The binder covers a surface of an Actinomycetes L-2,4-diaminobutyric acid acetyltransferase where loops, strands and helices meet. The strands offer backbone groups and hydrophobic side chains, and charged residues, many of them acidic, lie among and around them. The binder is a nanobody of 126 residues that reaches this surface with its three variable loops, CDR1, CDR2 and CDR3.

Target sequence: MTHSADHPSTPDKTAGAASDLDFRPPTMEEGAAMWRIARDSGTLDLNTSYAYLIMARDFAATSRVAVAAGEPVGFVLGYQRPTAPERLFVWQIAVDESQRGRRIAARLLDALLADLPHVTTLETTITADNAASQRLFASFAERHGASHHVGPLLTEAHFPDSGHGAELLHEISELRSDT

Starting nanobody: EVQLVESGGGLVQPGGSLRLSCAASGRPISGYPLAWYRQAPGKGRELVAGISRQGYTKYADSVKGRFTISRDNAKNTLYLQMNSLRPEDTAVYYCVAFQPSPMGIPGFDEENVAYWGQGTLVTVSS

Structure prediction before any mutation:
């Protein structure tokens, strides 16, 4: 059906609206841009380029890119858990360094959730020393009036490679309970 | 659990070279993005150079072309080769390590440093 009238940050088709950013599902080919964004971060996990291409193709519906002037400048990759499809697992979120200060990661999460009305729980994993990601998801939970629980999931011992810190499970639930 | 110890600092004349080393113990550095930070007298800390687990490098504009960051995972050591040194390069240099992360708006930002070395002083003066 038609869009809600007067969404000031949601462009119909024009460049320049809402800070020159378009938030949409990725194309398969945009997996290459995701790979470059993750590589250029210096500190994010860099998956194989093959992984980004396949994720962009097969999980486009549960993923978003932020596009500025025709170029992806940020992304969120996620999938619905197969046995609990109301639970969205966010695999990776990354924003190009040149775009800092525009709240793109937060806007990616909000855009993704808005397009998935059946999702009531968002899950992700974050290491204890990743303060920026912890703030991102805490703010997301607060803005949506959601419960936010943190607990163990992946220990250092689970990882066969060295240097990987434990990954704590962040569960952000009751995303639509106030409605 | 990771200890980082810098060495190789000292007094050098403008135009000279130094090679800093950072010996790590406790865990293999192959699992960590690494960087060099510096702090000049009376100033905040700033990123000098960073190197990813895969070997991709970034440099501050002020050192690009003069400094080279490298890692030797087999020796558990990070290096900074500093050439064409200038008086403004005078600082305490810190070796740092980051936890890798699948998410966020990362970079070699100071707030995301997991482990700090104790620092080594580099003085560039005639």
């Amino acid at each position: 059906m038609t869009h809600s009238a007067d969404h000031p940050s949601t462009p119909d088709k024009t460049a320049g609206a809402a800070s020159d950013l378009d938030f949409r599902p990725p194309t398969m080919e945009e997996g290459a841009a995701m790979w470059r964004i993750a590589r250029d971060s210096g500190t994010l996990d860099l998956n194989t380029s093959y992984a980004y291409l396949i994720m962009a193709r097969d999980f486009a519906a549960t993923s978003r890119v932020a596009v500025a002037a025709g170029e992806p400048v940020g992304f969120v990759l996620g999938y619905q858990r197969p046995t609990a499809p109301e639970r969205l697992f966010v695999w990776q979120i990354a924003v190009d360094e040149s775009q800092r200060g525009r709240r793109i990661a937060a806007r990616l999460l909000d855009a993704l959730l808005a397009d998935l009305p059946h999702v009531t729980t968002l899950e992700t994993t974050i290491t204890a020393d990743n303060a920026a990601s912890q703030r991102l998801f805490a703010s997301f939970a607060e803005r949506h009036g959601a419960s936010h629980h943190v607990g163990p999931l992946l220990t250092e011992a689970h990882f066969p490679d060295s240097g990987h810190g434990a990954e704590l499970l962040h569960e952000i639930s009751e995303l639509r309970s106030d409605t | 659990e990771v200890q980082l110890v810098e060495s190789g600092g000292g007094l050098v004349q403008p135009g000279g070279s130094l090679r800093l080393s950072c010996a790590a113990s406790g865990r293999p550095i192959s699992g960590y993005p690494l960087a060099w930070y510096r702090q000049a007298p009376g100033k905040g800390r700033e990123l000098v150079a960073g190197i990813s687990r895969q070997g991709y490098t970034k440099y501050a504009d002020s050192v690009k072309g003069r400094f080279t960051i490298s890692r030797d995972n087999a020796k558990n050591t990070l290096y900074l080769q500093m050439n064409s040194l200038r008086p403004e390069d005078t600082a305490v240099y810190y070796c740092v390590a980051f936890q890798p992360s699948p998410m966020g708006i990362p970079g070699f930002d100071e707030e995301n440093v997991a482990y700090w070395g104790q620092g080594t002083l580099v003085t560039v003066s005639s």

Residues are numbered sequentially along each chain, not by an antibody scheme. All structures and outcomes here are computed predictions, and none comes from an experiment. Each variant is built on and compared with the current lead, initially the starting nanobody.

The first mutation is P102R in CDR3. Pro102 rests against target Asp45 and Glu167, and its backbone hydrogen-bonds to Gln92. Here the mutation raises predicted binding greatly, and the variant becomes the current lead. Arg102 keeps the contacts with target Asp45 and Gln92, forms a salt bridge with Glu167, and hydrogen-bonds to the Trp91 backbone and to both backbone and side chain of Thr125. A long, positive hydrogen-bond donor probably suits this cluster of oxygen atoms, to which proline can donate nothing.

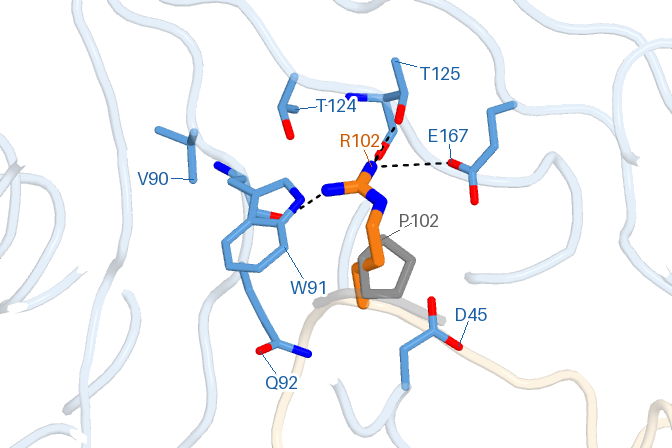
P102R, with the old side chain gray, the new one orange and target residues blue, including Asp45, Trp91, Thr125 and Glu167. Only one of the repeated predictions is pictured each time, with dashes for its possible hydrogen bonds; some don't hold up in repeat predictions, and the text doesn't count them.

Y32E in CDR1 comes with R53I in CDR2. Tyr32 only grazes target Gly163, while Arg53 forms a salt bridge with target Asp45. The pair is predicted to reduce affinity and is set aside. Neither new side chain finds a steady partner. Losing the salt bridge and adding negative charge near an acidic surface are both plausible costs, though they cannot be separated.

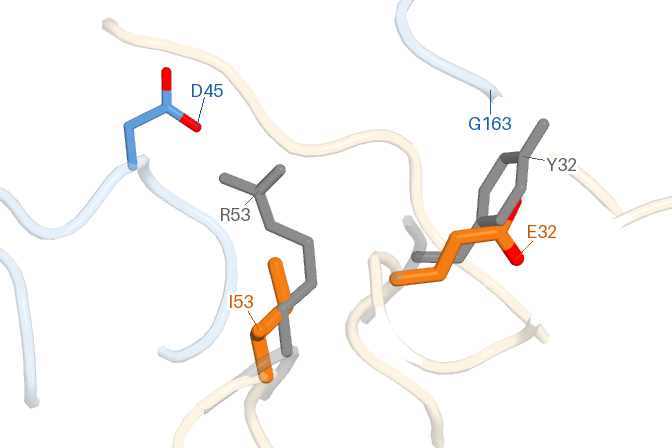
R53I and Y32E with target Asp45 and Gly163.

P28Y and Y56Q also span CDR1 and CDR2. Pro28 lies against target Ser162, and Tyr56 against target Arg39 and Asp40, with a hydrogen bond to the latter. Carrying both, the nanobody is expected to bind more weakly than the current lead. Tyr28 hardly reaches target Ser162, and Gln56 retains only Arg39. Thinner packing at either site may be responsible.

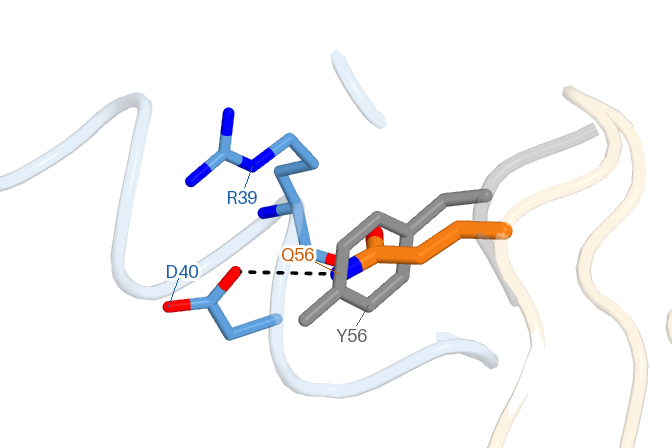
Y56Q with target Arg39 and Asp40.

K58Y replaces a CDR2 lysine that forms a salt bridge with target Glu97 and hydrogen-bonds to the Asp40 backbone. Predicted affinity is about level, so the current lead stays. Tyr58 bonds to the backbone of target Arg39 and leans on Asp40 and Gly42, while binder Tyr56 loses its hold on Asp40. The new contacts seem to offset those given up.

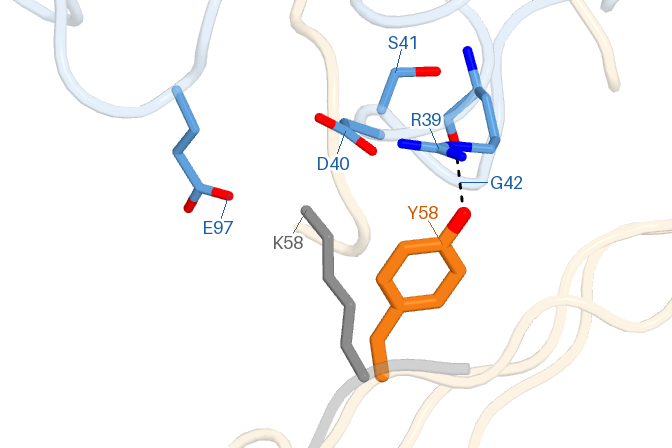
K58Y with target Arg39, Asp40, Gly42 and Glu97.

Y32D is combined with R102S and F108L in CDR3. Tyr32 brushes target Gly163, Arg102 holds its network around target Thr125 and Glu167, and Phe108 covers target Gly42 and Thr43. Here the mutations lower computed binding. Asp32 and Leu108 make much the same contacts as their predecessors. Ser102 still bonds to target Gln92 and the Thr125 backbone but loses the rest, including the salt bridge. That makes the short, neutral serine the likeliest cause, although it is not tested alone.

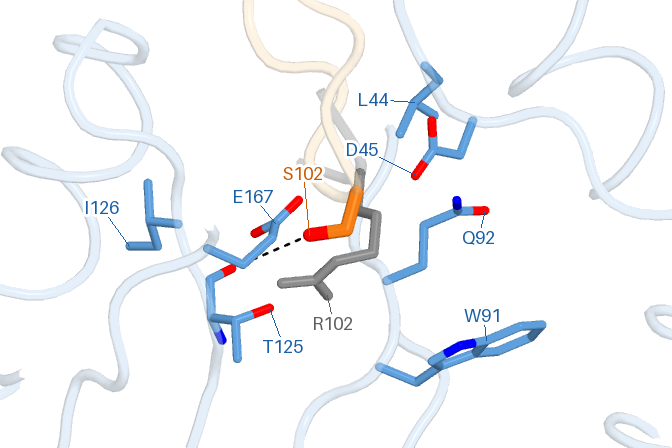
R102S with target Asp45, Gln92, Thr125 and Glu167.

S52N and D109Y alter CDR2 and CDR3. Ser52 sits against target Gly42, and Asp109 pairs with target Arg100 while lying close to the like charge of Glu97. The combination is modelled as affinity-reducing. Asn52 keeps the Gly42 contact, and Tyr109 packs against both charged target residues and hydrogen-bonds to Glu97. Binder Glu111 takes up a salt bridge with target Arg100, while binder Gln54 leaves target Leu46. This mix of gains and losses offers no clear explanation.

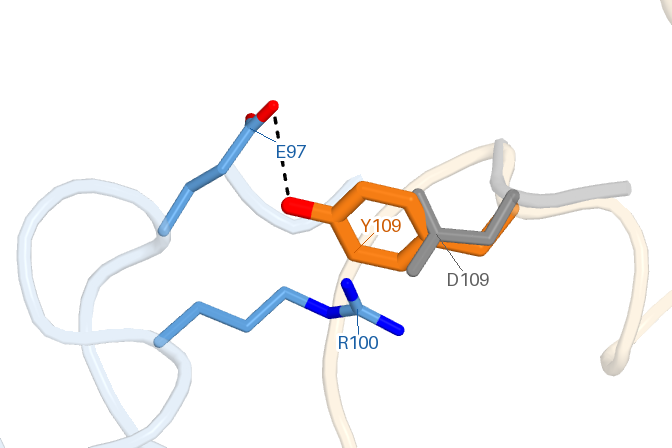
D109Y with target Glu97 and Arg100.

P33A and Y56N replace the CDR1 proline beside target Thr43 and the CDR2 tyrosine on target Arg39 and Asp40. With these mutations, the nanobody is predicted to be a weaker binder than the current lead. Ala33 still meets target Thr43, and Asn56 keeps Arg39 but not Asp40. The Asp40 contact also disappears with K58Y at no net cost, so the loss of the aromatic ring or of proline's rigidity may matter more.

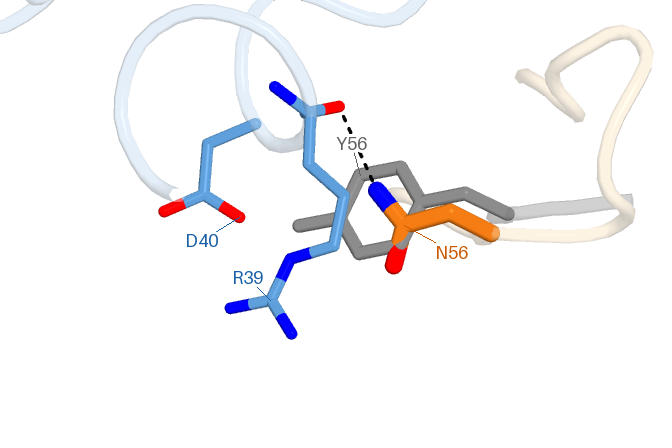
Y56N with target Arg39 and Asp40.

S52H and R102Y put rings in place of the serine beside target Gly42 and the arginine paired with target Glu167. Computed affinity falls sharply. The variant has no reliably predicted pose, so its contacts cannot be read. Tyrosine cannot reproduce arginine's salt bridge, and histidine may crowd the target loop, but both explanations rest on chemistry alone.

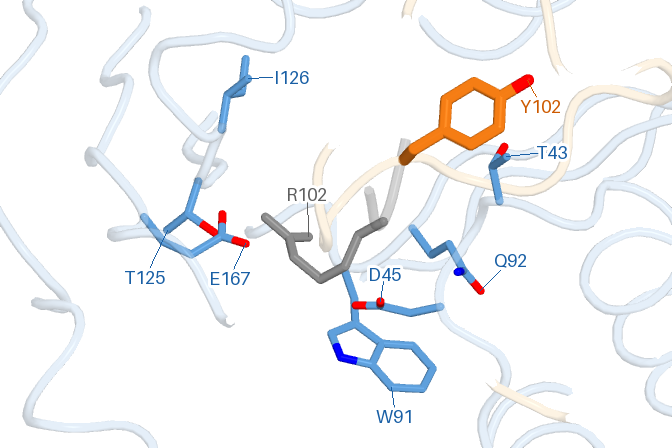
R102Y laid onto the earlier design's pose, with target Asp45, Trp91, Thr125 and Glu167.

Q99A, M103F and F108Y all lie in CDR3. Gln99 touches target Asp129, Met103 sits among target Val90, Gln92, Ile93, Ser133 and Phe137, and Phe108 covers target Gly42 and Thr43. Here the mutations raise predicted binding, and all three pass into the current lead. Ala99 touches target Asp129 and Asn130, Phe103 keeps methionine's neighbours and adds target Thr124, and Tyr108 adds a hydrogen bond to the target Gly42 backbone. A rigid aromatic ring plausibly fills the largely hydrophobic pocket better, but the credit belongs to the set.

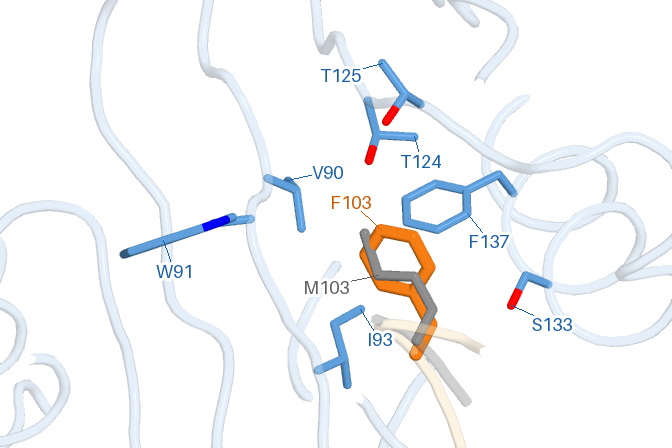
M103F with target Val90, Ile93, Thr124, Ser133 and Phe137.

S101Y, I105L and P106I change the middle of CDR3. Ser101 pairs its backbone with target Asp45 and hydrogen-bonds to Asn130 and Ser133. Ile105 skims target Val95 and Ala105, and Pro106 rests on target Glu97 and Arg100. The set is predicted to reduce affinity. Tyr101 keeps the backbone pairing and extends it to target Thr43, but trades both side-chain bonds for packing against Asn130. Leu105 remains loosely engaged, and Ile106 adds target Val95. The extra packing may fail to repay the loss of serine's well-placed hydroxyl.

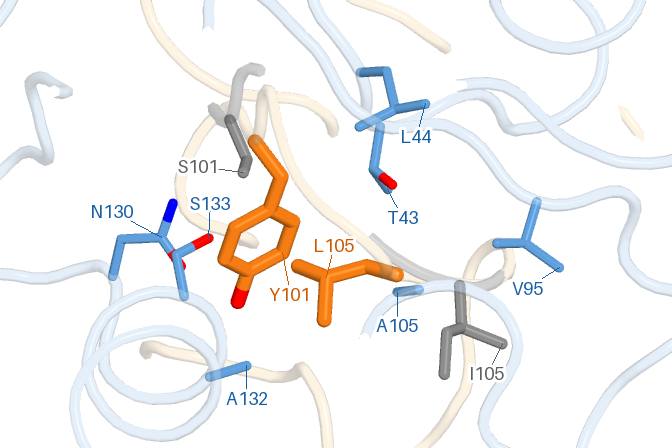
S101Y and I105L with target Thr43, Val95, Asn130 and Ser133.

D109Q, made alone, removes the CDR3 charge that pairs with target Arg100. Carrying it, the nanobody is expected to bind about as well as the current lead, which keeps Asp109. Gln109 lies against target Arg100 and hydrogen-bonds to Glu97. Beside two opposite charges, a neutral amide appears to be a fair exchange for a salt bridge.

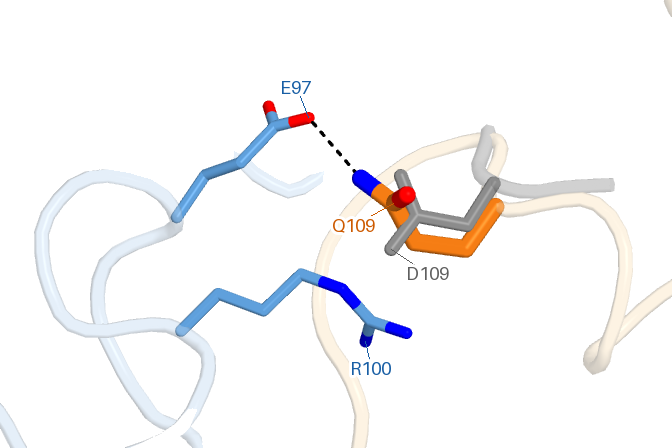
D109Q with target Glu97 and Arg100.

P33H returns to the CDR1 proline that rests on target Thr43. Modelled affinity goes down. His33 keeps that contact and adds a hydrogen bond to the Thr43 backbone, and binder Tyr32 and Tyr115 gain contacts with target Asp129, while binder Ser52 leaves target Gly42. The contacts alone do not explain the decline. Since the variant with alanine here also falls behind, proline may help by holding the loop's shape.

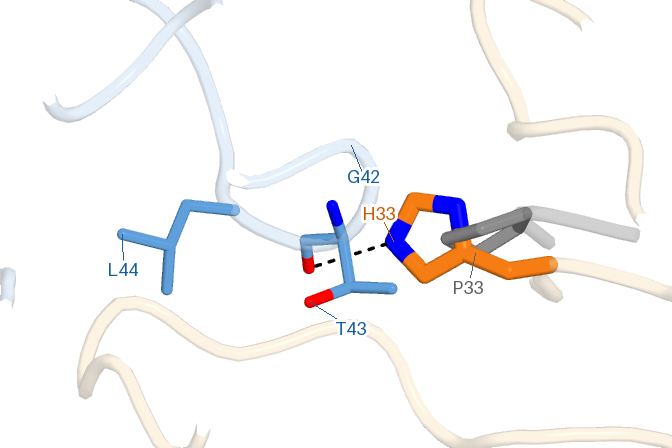
P33H with target Gly42, Thr43 and Leu44.

A99L and Y108T revisit two CDR3 positions. Ala99 touches target Asp129 and Asn130, while Tyr108 covers target Gly42 and Thr43 and bonds to the Gly42 backbone. Here the pair raises computed binding and is carried forward. Leu99 lies against target Asp129, and Thr108 meets a different target residue, Ala132. In CDR2, Gln54 and Tyr56 gain packing with target Leu46 and Trp35 respectively, while Lys58 loses its salt bridge. Leucine's bulk or a small resettling of the loops may help, but neither mutation is isolated.

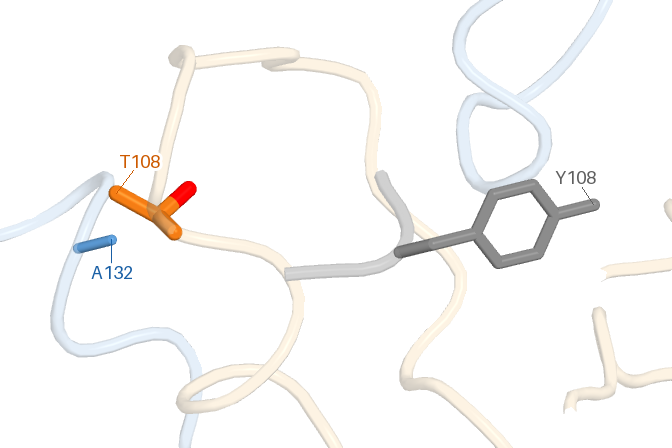
Y108T with target Ala132, the old binder laid onto the new pose.

P106G and T108Y replace the proline now lying on target Val95, Glu97 and Arg100 and the threonine beside target Ala132. The pair is modelled as affinity-enhancing, and the variant becomes the current lead. The pose shifts: Gly106 forms a backbone-to-backbone hydrogen bond with target Val95, binder Ile105 packs against that same valine, and Tyr108 returns to target Gly42 and Thr43. Binder Lys58 also regains its salt bridge with target Glu97. Glycine has the backbone NH that proline lacks, as well as more freedom to turn, which may let CDR3 align with the target strand. The restored tyrosine could contribute too.

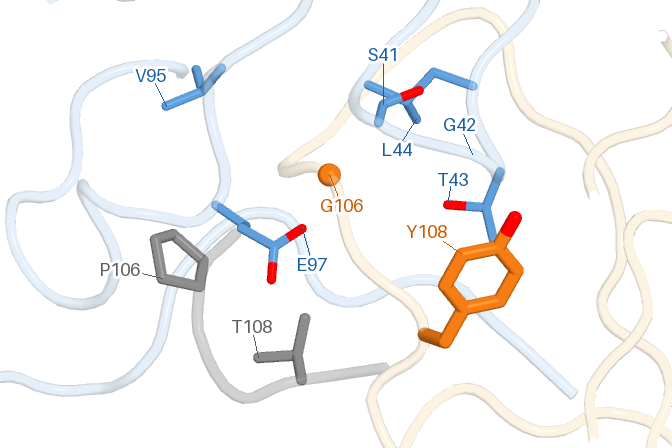
P106G and T108Y with target Gly42, Thr43, Val95 and Glu97, the old binder laid onto the new pose.

N112H changes a CDR3 asparagine that has no steady contact with the target. Predicted affinity is essentially flat, and the mutation is not kept. His112 finds no lasting partner either, as would be expected of a position outside the interface.

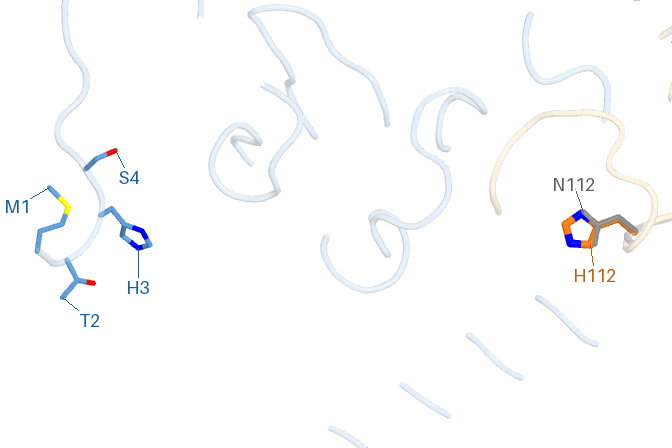
N112H with target Met1, Thr2, His3 and Ser4.

R102N, I105L and A114W come together in CDR3. Arg102 bonds to target Trp91, Ile93, Thr125 and Glu167, Ile105 lies on target Val95, Glu97 and Arg100, and Ala114 has no steady partner. Here the mutations lower predicted binding greatly. In a shifted pose, Asn102 bonds to target Gln92 and Ile93 but loses the others, Leu105 moves to target Ala132, Ser133 and Leu136, and Trp114 just reaches target Asp129. Losing arginine's charge and reach is probably a major cost, perhaps compounded by the displaced loop.

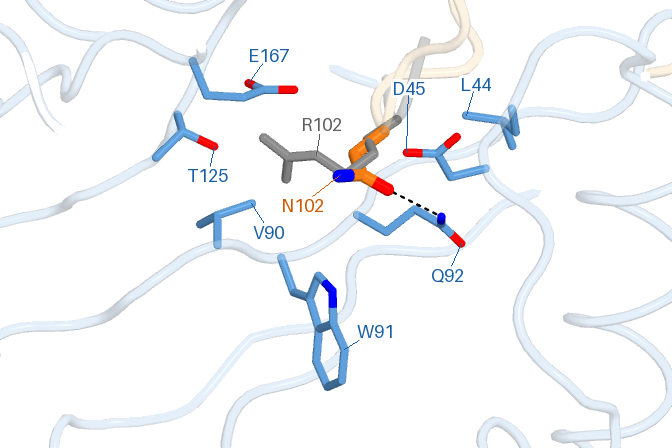
R102N with target Trp91, Gln92, Thr125 and Glu167.

R102L, G106L and G107T replace the same arginine and two CDR3 glycines. Gly106 pairs with the backbone of target Val95, and the Gly107 backbone bonds to target Ser41 and Thr43. With all three, the nanobody is expected to bind far more weakly than the current lead. No dependable pose emerges. Leucine cannot supply arginine's polar bonds, and side chains at the glycine positions may obstruct the turn of the loop, but there are no contacts to confirm either idea.

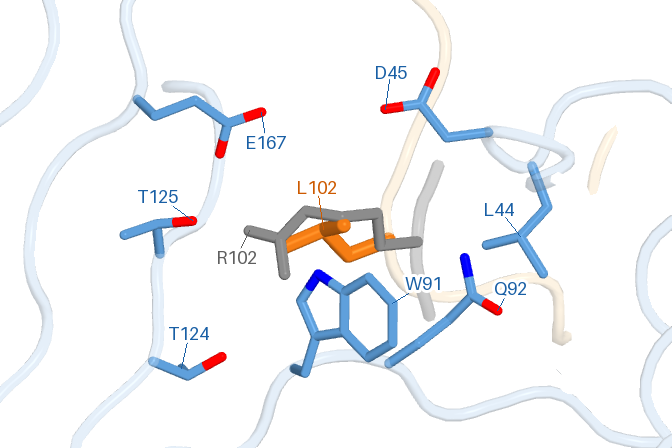
R102L with target Asp45, Trp91, Thr125 and Glu167.

S52R in CDR2 joins P100A and F103R in CDR3. Ser52 touches target Gly42, Pro100 lightly meets target Thr43 and Asp45, and Phe103 occupies the pocket by target Ile93, Thr124 and Phe137. Computed affinity drops steeply. The pose shifts, with Arg52 bonding to the backbone of target Gly42 and Leu44, and Ala100 to that of target Gly163. Arg103 gives up the hydrophobic packing for target Thr125 and Glu167, the partners of binder Arg102. That arginine loses its bond to target Trp91, and binder Arg53 loses its salt bridge. An emptied pocket and two arginines competing for one site may outweigh the new bonds.

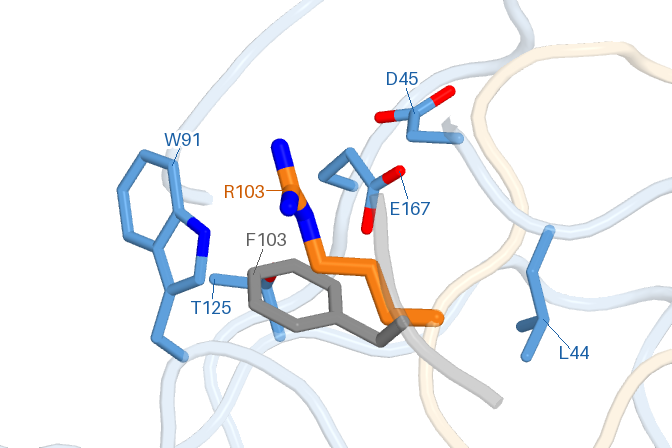
F103R with target Trp91, Thr125 and Glu167, the old binder laid onto the new pose.

The best design overall is the lead established by P106G and T108Y. It differs from the start by Q99L, P102R, M103F, P106G and F108Y, has a confidently modelled interface, and is predicted to bind far better.

Final nanobody: EVQLVESGGGLVQPGGSLRLSCAASGRPISGYPLAWYRQAPGKGRELVAGISRQGYTKYADSVKGRFTISRDNAKNTLYLQMNSLRPEDTAVYYCVAFLPSRFGIGGYDEENVAYWGQGTLVTVSS

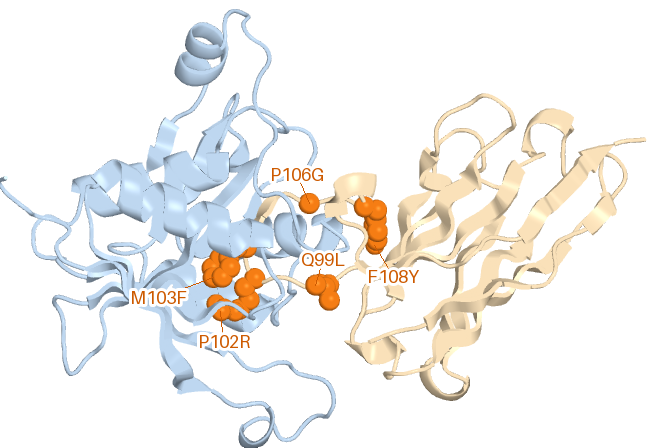
The whole final complex, with the target pale blue, the binder pale orange and the side chains that differ from the start as orange spheres.

The predictions favor a binder whose CDR3 carries the interface. The firmest preference is for arginine at position 102, reaching target Glu167, Thr125 and the Trp91 backbone. It gives a large gain alone, and every variant that replaces it falls behind, though always with other mutations present. Evidence from combined mutations supports a small hydrogen-bonding serine at 101, a hydrophobic ring at 103 facing target Ile93 and Phe137, and leucine at 99. Glycines at 104, 106 and 107 bond through their backbones to the target's strand and loop, with Ile105 packed alongside. Position 108 looks more permissive, since both tyrosine and threonine appear in improved leads.

Around this core, the predictions favor keeping binder Pro33, a small Ser52, a positive Arg53 opposite target Asp45, and an aromatic Tyr56 against target Arg39. Binder positions 58, 109 and 112 each accept a substitution with little change. The changes to avoid are those that strip position 102 of its charge and reach, put a charge at 103, or add bulk where CDR3 lies close against the target, even when they bring new contacts elsewhere.